The binder in this tutorial covers a patch of helices and loops on a CoA-binding domain-containing protein, a surface where prolines, valines and aromatic rings mix with lysines and small polar residues.

The target's sequence is: MNFKLFLDKKNVIAVVGASDNREKYGNIIYRDLRSSNYKVFPVNPKVEIVEGDKCYYTLSEIPIKVSVVNTVVPPFVTEQIVKECKELGIDKVWMQPGSESEKAIAFCKENGIDVIYENCIMTQRRLLEAEQETKTC

The starting binder is a nanobody of 118 residues: QVQLQESGGGLVQAGGSLRLSCAASGTILSEYSNGWYRQAPGKERELVAGIDDDDIEYYADSVKSRFTISRDNAKNTVYLQMNSLKPEDTAVYYCAAQEIGWWSTTYWGQGTQVTVSS

In silico complex, binder last:
Amino acid sequence: MNFKLFLDKKNVIAVVGASDNREKYGNIIYRDLRSSNYKVFPVNPKVEIVEGDKCYYTLSEIPIKVSVVNTVVPPFVTEQIVKECKELGIDKVWMQPGSESEKAIAFCKENGIDVIYENCIMTQRRLLEAEQETKTC
Amino acid sequence: QVQLQESGGGLVQAGGSLRLSCAASGTILSEYSNGWYRQAPGKERELVAGIDDDDIEYYADSVKSRFTISRDNAKNTVYLQMNSLKPEDTAVYYCAAQEIGWWSTTYWGQGTQVTVSS
Repeated sequence: MNFKLFLDKKNVIAVVGASDNREKYGNIIYRDLRSSNYKVFPVNPKVEIVEGDKCYYTLSEIPIKVSVVNTVVPPFVTEQIVKECKELGIDKVWMQPGSESEKAIAFCKENGIDVIYENCIMTQRRLLEAEQETKTC
Repeated sequence: QVQLQESGGGLVQAGGSLRLSCAASGTILSEYSNGWYRQAPGKERELVAGIDDDDIEYYADSVKSRFTISRDNAKNTVYLQMNSLKPEDTAVYYCAAQEIGWWSTTYWGQGTQVTVSS
């Protein structure tokens, strides 16, 4: 899995399943990415604001091109989200642990969408940043 | 300890209706994503309908418009209303509760049989 490709700061990331509840993963991930200087948008059909930022109803409503979708939703939702990614030309999907579906993973692979699964985006971000720090000394 | 108990299954003629119930103890269902799954003999278990912790509903294409998932937080119970039943809906139906994160856990009920005769 190519973590560097997904965690490049040039990517625009959508967190699908972002939450206004600070105890939920969708909120924790959103805050982690935002505080790490990523361009990140929260997506949740039931939430209007996440951490003071506009939350979008759908991926298509985000006003700039999203290049990475991070799913923090049940597997059956992830299956619908990857179909939307194909329609919108989004070519990178990161499924959080517990958000994976074998059907969704197969769909990504069959449609040329790079997919990460079984890995937490926050953990891999921290590991990548630690590696970069040792290289600069 | 989390326990899920399904009820409401049975034998029904094609075109009929059933309502399945999933009562939970040991947790608050609204803090989880809840799903109804089914498994016919010799087949893999498949999602039928889901409701997440933000009350967003999801349906398999094969049951869309015929089945409705709902949650009654006061009773800590999730329901599946099944209308216009077809013989291909015959299966054991399972309730599930799932948390998402780096410690994801899925709890399953024992299942309830739904049989649709032609």

Every structure and every verdict on binding here is computed, and none is measured. Each step makes one or more substitutions in the current lead, the best design so far. CDR1, CDR2 and CDR3 are the nanobody's three binding loops.

## Step 1: S33I/I100L

The starting design has no reliable pose, so the contacts of its Ser33 (CDR1) and Ile100 (CDR3) are unknown. Suppose someone swaps in S33I/I100L. Would that be an upgrade for binding?

No, a predicted downgrade. The variant trades a small hydroxyl side chain for a branched hydrocarbon and reshapes another, but it also lacks a reliable pose, so no contact explains the loss.

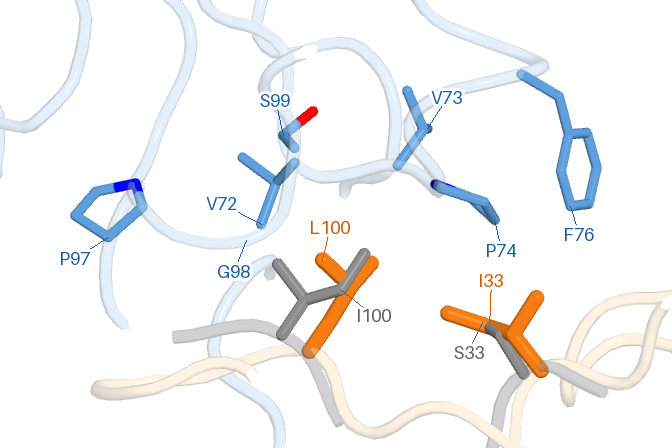
S33I/I100L near target Val72, Pro74, Phe76 and Gly98, with old side chains gray, new ones orange and target residues blue. These views use one predicted model apiece and draw its polar contacts as dashes; the text goes by what most predictions agree on, which may be fewer bonds.

## Step 2: D53T/I100F

How is binding affected by D53T/I100F, which removes a negative charge from CDR2 and puts an aromatic ring in CDR3, both at positions with unknown partners?

Negatively, in the prediction. The pose remains uncertain, and neither substitution can be blamed alone.

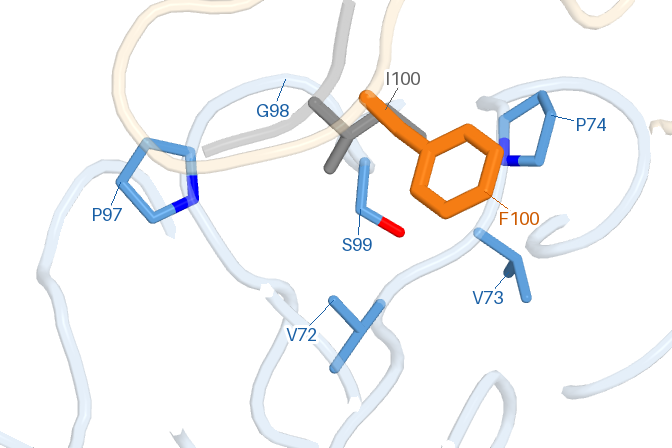
I100F near target Val72 to Pro74 and Pro97 to Ser99.

## Step 3: S33V

Consider S33V alone, a bulkier, nonpolar replacement for the CDR1 serine. Is it worth it?

Probably not; binding is predicted to fall. This time position 33 is responsible, although no dependable structure shows why.

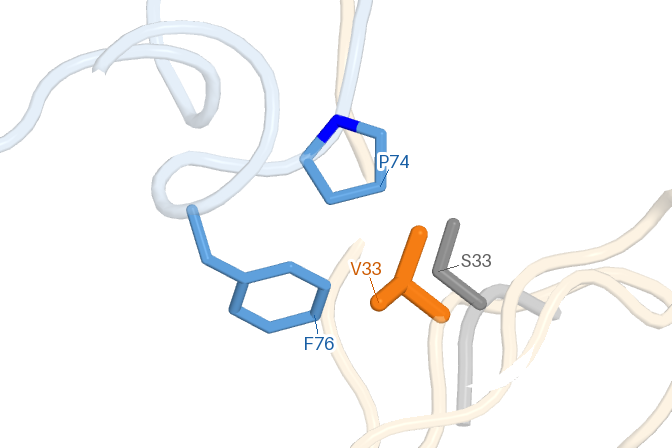
S33V beside target Pro74 and Phe76.

## Step 4: Y58K/S104H

Y58K/S104H exchanges a CDR2 ring for a flexible positive side chain and gives CDR3 a histidine, again with the old contacts unknown. Does it favor or disfavor binding?

It is predicted to disfavor binding. The variant cannot be placed with confidence, which leaves the cause open.

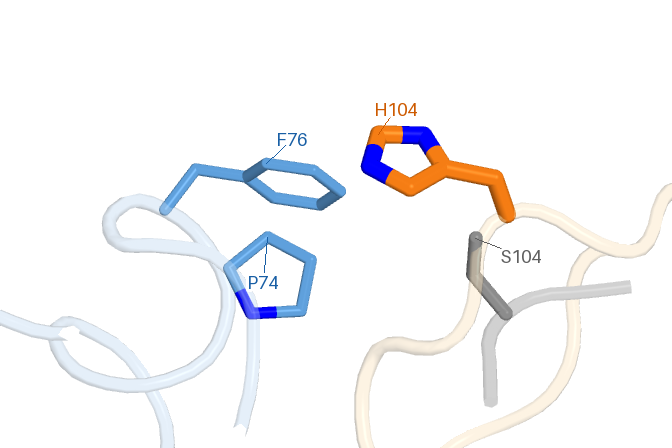
S104H near target Pro74 and Phe76, with the old binder laid onto the new pose.

## Step 5: G50P

G50P replaces flexible Gly50 in CDR2 with rigid proline. How does this binder compare with the current lead?

It probably underperforms, so the starting design stays. Proline may strain the backbone, but there is no trustworthy pose to check that against.

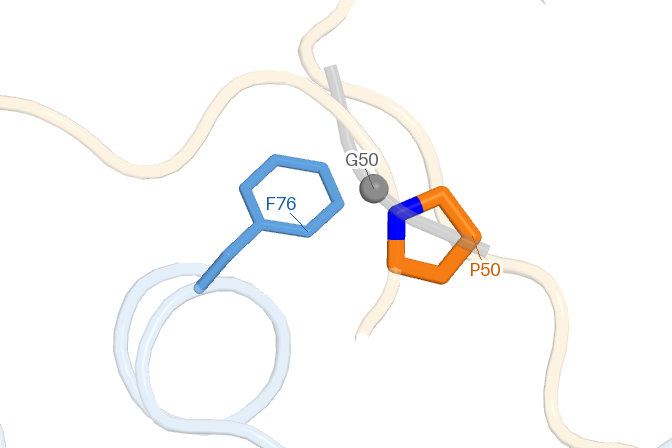
G50P beside target Phe76.

## Step 6: Q98H

The binder's Gln98 lies in CDR3, its partners unknown. Does Q98H tend to improve or spoil binding?

It is predicted to improve it, and the variant becomes the current lead. A confident pose appears, with His98 resting against target Pro75 and Phe76. A flat imidazole plausibly fits those two rings better than a flexible amide does.

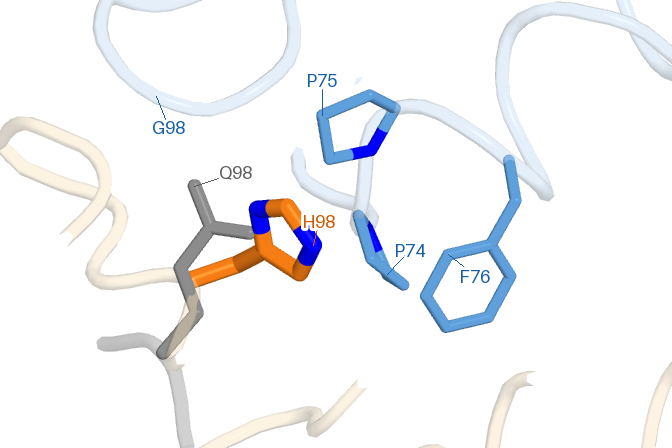
Q98H among target Pro74, Pro75, Phe76 and Gly98.

## Step 7: G101W

Gly101 in CDR3 makes a backbone-to-backbone hydrogen bond with target Pro97. Would swapping in G101W be an upgrade?

No, a large predicted downgrade, and the reliable pose is lost. Two backbones must come close to bond, which probably leaves no room for tryptophan.

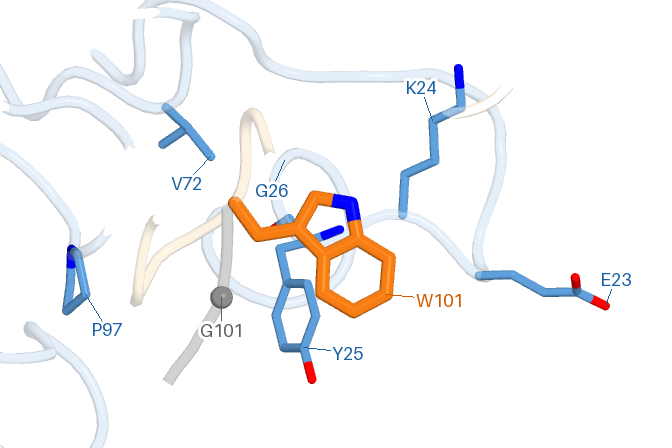
G101W near target Lys24, Tyr25, Val72 and Pro97, with the variant laid onto the earlier design's pose.

## Step 8: E99R

Glu99 in CDR3 only grazes target Pro97 and Gly98. How does the charge reversal E99R affect binding?

Positively, as modelled, and it is carried forward. Arg99 merely brushes target Gly98, but the binder's Ile100 gains packing against target Tyr25, while its Trp102 leaves target Cys120. The benefit may be indirect, coming from how the loop settles.

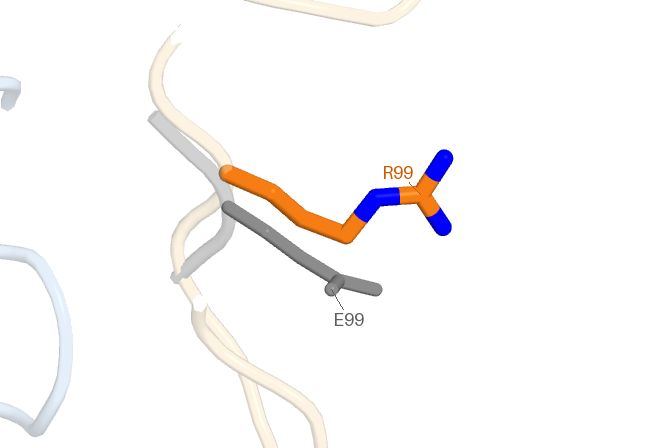
E99R, with no target residue close enough to be drawn.

## Step 9: Y58S/G101N

The binder's Tyr58 lies against target Phe76 and Val77, and its Gly101 bonds to target Pro97. Is Y58S/G101N worth making?

Probably not; predicted binding falls sharply. Ser58 reaches only Phe76, and Asn101 loses the hydrogen bond, just skimming target Tyr25 and Pro97. The binder's Ile100 also comes off Tyr25. Both the missing ring and a displaced CDR3 could contribute.

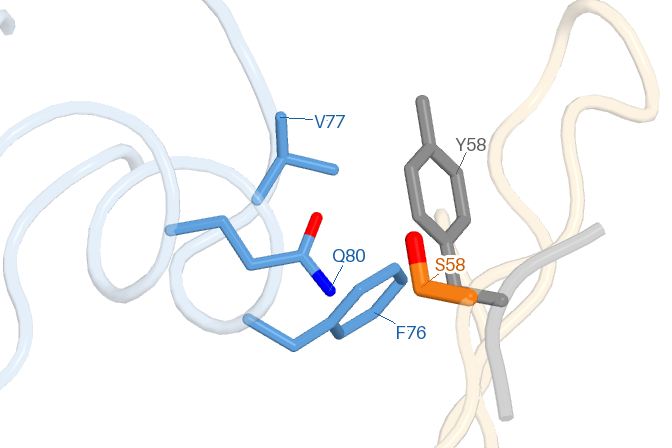
Y58S near target Phe76, Val77 and Gln80.

## Step 10: S33D/G101L

The binder's Ser33 sits against target Pro74, while its Gly101 holds the backbone bond. Does S33D/G101L favor or disfavor binding?

It strongly disfavors predicted binding, and no reliable pose remains. A charge beside nonpolar proline may be costly, and leucine may crowd the backbone contact, but the two effects cannot be separated.

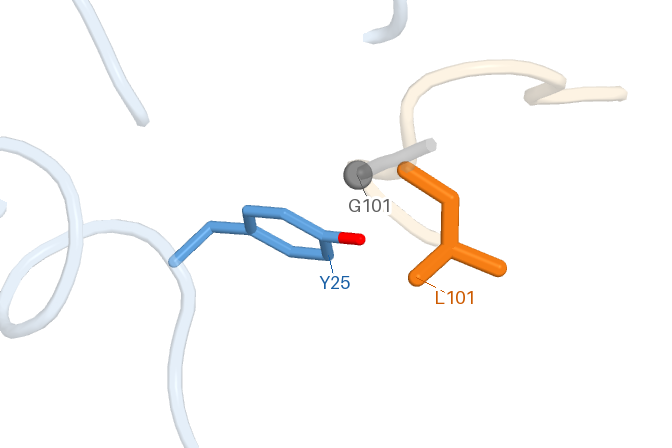
G101L beside target Tyr25.

## Step 11: S33Y/I100V

The binder's Ile100 nestles among target Tyr25, Val72, Val73, Pro74 and Gly98, sharing Pro74 with the binder's Ser33. How does S33Y/I100V compare with the current lead?

It is predicted to underperform by a wide margin. Tyr33 spreads over target Val73, Pro74 and Phe76, Val100 meets target Val72, Gly98 and Ser99, and the binder's Trp102 regains target Cys120. Touching more need not mean fitting better: the large tyrosine may push the loops out of place.

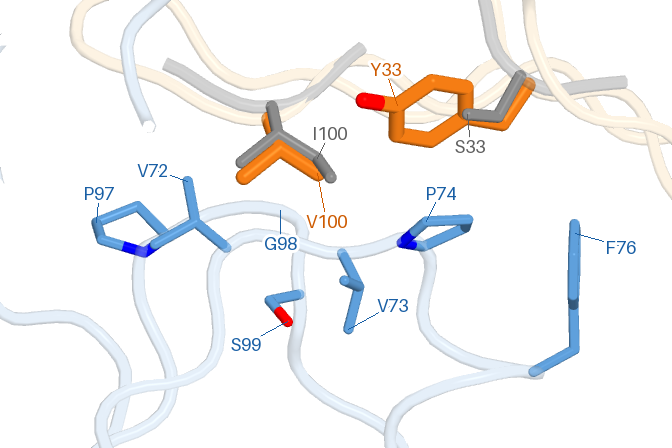
S33Y/I100V near target Val72 to Pro74, Phe76, Gly98 and Ser99.

## Step 12: I56L/S104A

Ile56 in CDR2 contacts target Pro45 and Lys46, and Ser104 in CDR3 contacts target Pro97. Does I56L/S104A tend to improve or spoil binding?

It improves computed binding, and both substitutions join the current lead. The partners are unchanged, so contacts alone do not explain the gain. Leucine's shape may fit better, or alanine may suit the proline ring better than a hydroxyl does.

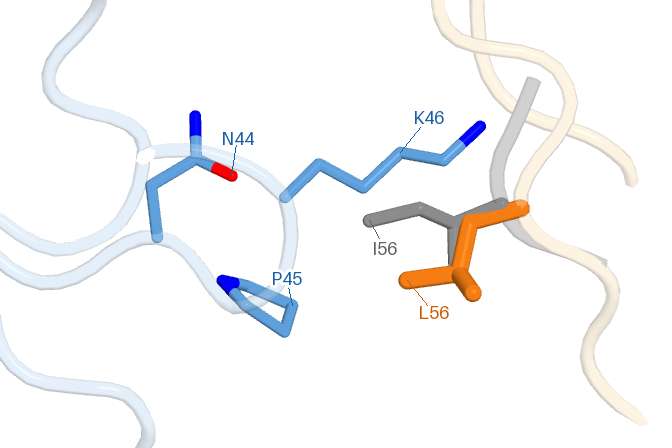
I56L beside target Asn44, Pro45 and Lys46.

## Step 13: D55A

Asp55 in CDR2 makes glancing contact with target Lys46. Suppose it is trimmed by D55A. Is that an upgrade?

No, the prediction is more of a wash, and Asp55 stays. Ala55 has no consistent partner, suggesting that the acid contributes little despite the nearby lysine.

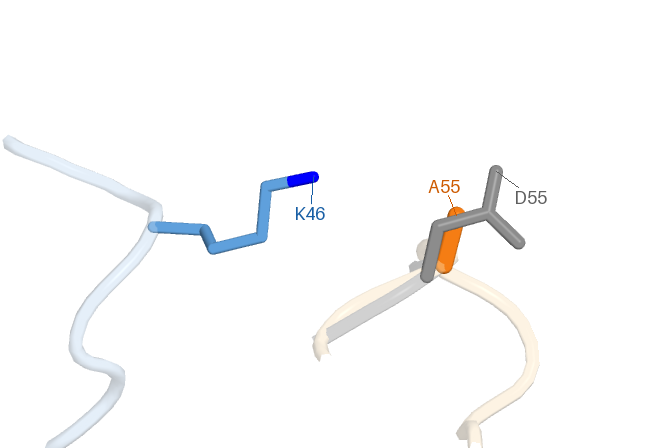
D55A beside target Lys46.

## Step 14: D52H

Asp52 in CDR2 leans on target Pro74. How is binding affected by D52H?

It isn't, really, in the prediction, so the current lead stands. His52 keeps the proline contact. The binder's Asp54 gains packing against target Lys46 but loses its salt bridge to target Lys24. The binder's Arg45 loses a backbone hydrogen bond with target Lys103, and its Trp102 leaves target Ile28. The contacts do not show why this evens out.

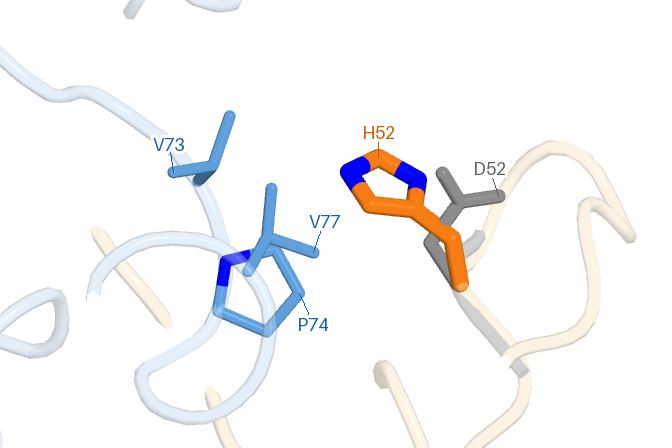
D52H near target Val73, Pro74 and Val77.

## Step 15: G35W/G101V

Gly35 in CDR1 lightly touches target Phe76, and Gly101 in CDR3 bonds to target Pro97. Is it worth enlarging both with G35W/G101V?

Probably not; a steep fall is predicted, and the pose becomes uncertain. Either side chain could obstruct a close approach. Every variant so far that replaces Gly101 fares much worse.

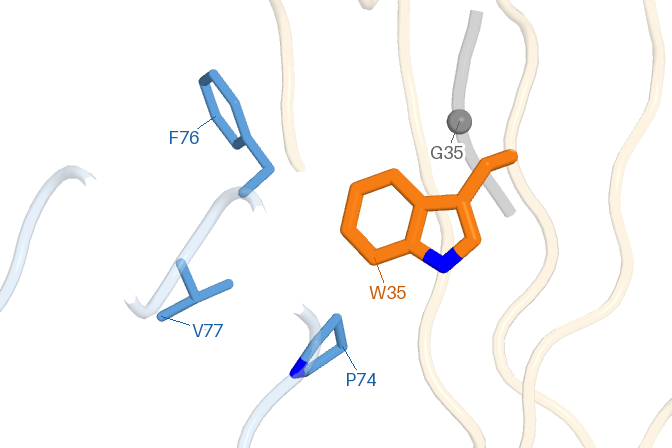
G35W near target Pro74, Phe76 and Val77.

## Step 16: S33G/I100V

The binder's Ser33 still rests on target Pro74, and its Ile100 on target Tyr25, Val72 to Pro74 and Gly98. Does shrinking both with S33G/I100V favor or disfavor binding?

It favors modelled binding and becomes the current lead. Gly33 only brushes target Pro74 and Phe76, while Val100 trades Pro74 for target Ser99 and keeps its other partners. The binder's Asp54 gains packing against target Lys46, and its Trp102 loses target Met122. Step 11 pairs the same valine with tyrosine, so the contrast suggests that position 33 needs to be small, though neither substitution is tested alone.

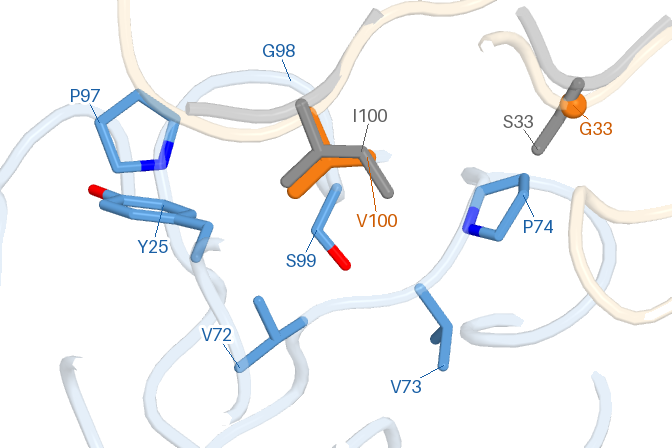
S33G/I100V among target Tyr25, Val72 to Pro74 and Pro97 to Ser99.

## Step 17: G35S

The binder's Gly35 just reaches target Phe76. How does G35S compare with the current lead?

It is expected to underperform badly. Ser35 now presses on Phe76, and the binder's Trp102 gains a backbone hydrogen bond with target Tyr25 and contact with target Cys120. However, its Ala104 leaves target Pro97. Even a small side chain here may act as a wedge that shifts CDR3.

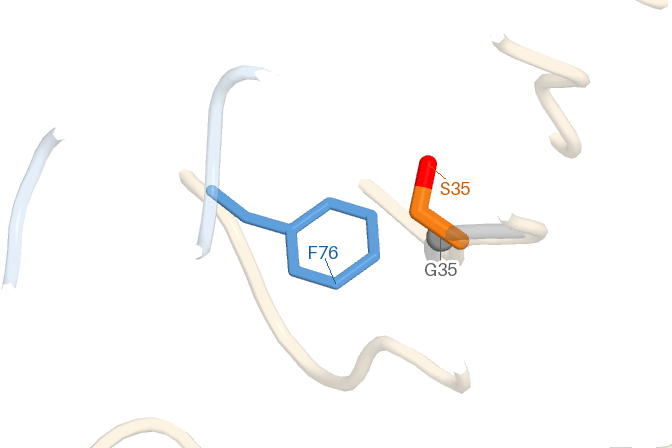
G35S beside target Phe76.

## Step 18: Y32L/W102P

Tyr32 in CDR1 has no lasting target contact, while Trp102 in CDR3 lies against target Tyr25 and Ile28. Does Y32L/W102P tend to improve or spoil binding?

It is predicted to improve it, and both substitutions are kept. Leu32 also has no regular partner, Pro102 retains only Tyr25, and the binder's Val100 loses target Val73. These contacts do not account for the gain. Proline may stiffen CDR3 beside its backbone bond, or leucine may help indirectly.

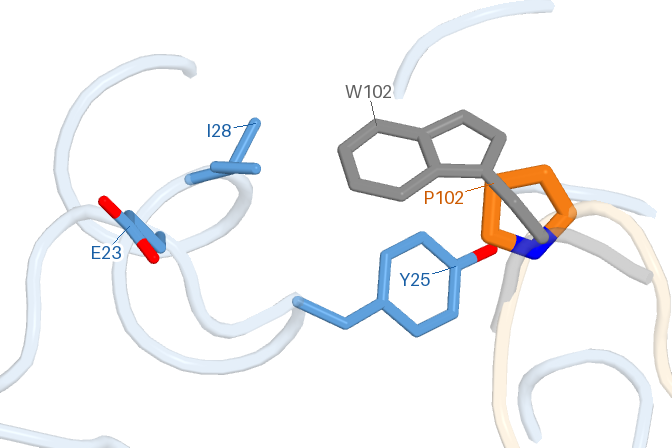
W102P near target Glu23, Tyr25 and Ile28.

## What this target wants

The best design overall carries Y32L/S33G/I56L/Q98H/E99R/I100V/W102P/S104A. It has a confidently modelled interface and far better predicted binding than the start.

Its sequence is: QVQLQESGGGLVQAGGSLRLSCAASGTILSELGNGWYRQAPGKERELVAGIDDDDLEYYADSVKSRFTISRDNAKNTVYLQMNSLKPEDTAVYYCAAHRVGPWATTYWGQGTQVTVSS

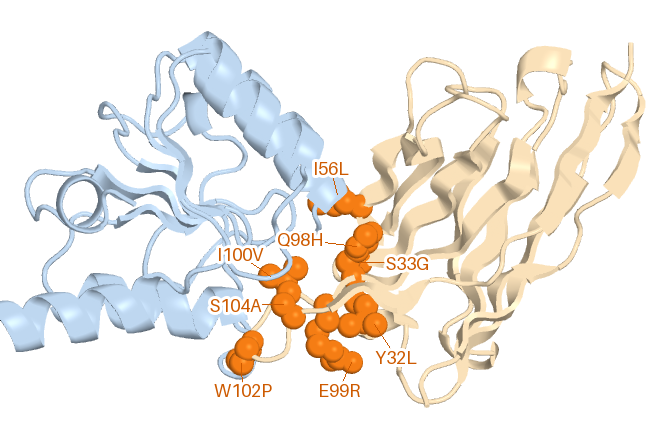
The whole final complex, with the target pale blue, the binder pale orange and side chains that differ from the start as orange spheres.

The predictions favor a compact, close-fitting CDR3. Its His98 lies against target Pro75 and Phe76, and its Val100 sits among target Tyr25, Val72, Gly98 and Ser99. Its Gly101 bonds to the backbone of target Pro97, while its small, nonpolar Pro102 and Ala104 meet target Tyr25 and Pro97 respectively. Arginine is preferred to glutamate at binder position 99, despite little direct contact.

Outside CDR3, the favored design covers target Phe76 with framework Leu47 and the ring of Tyr58, which also reaches target Val77. Its hydrophobic Leu56 rests on target Pro45 and Lys46, and its Asp52 on target Pro74. Its acidic Asp53 and Asp54 form salt bridges with target Lys24, and Asp54 also hydrogen-bonds with target Asn44 and Lys46. The acids at binder positions 52 and 55 appear replaceable.

Above all, the predictions advise against added bulk at binder positions 33, 35 and 101. Glycine at all three probably lets the nanobody come close enough for its other contacts to form.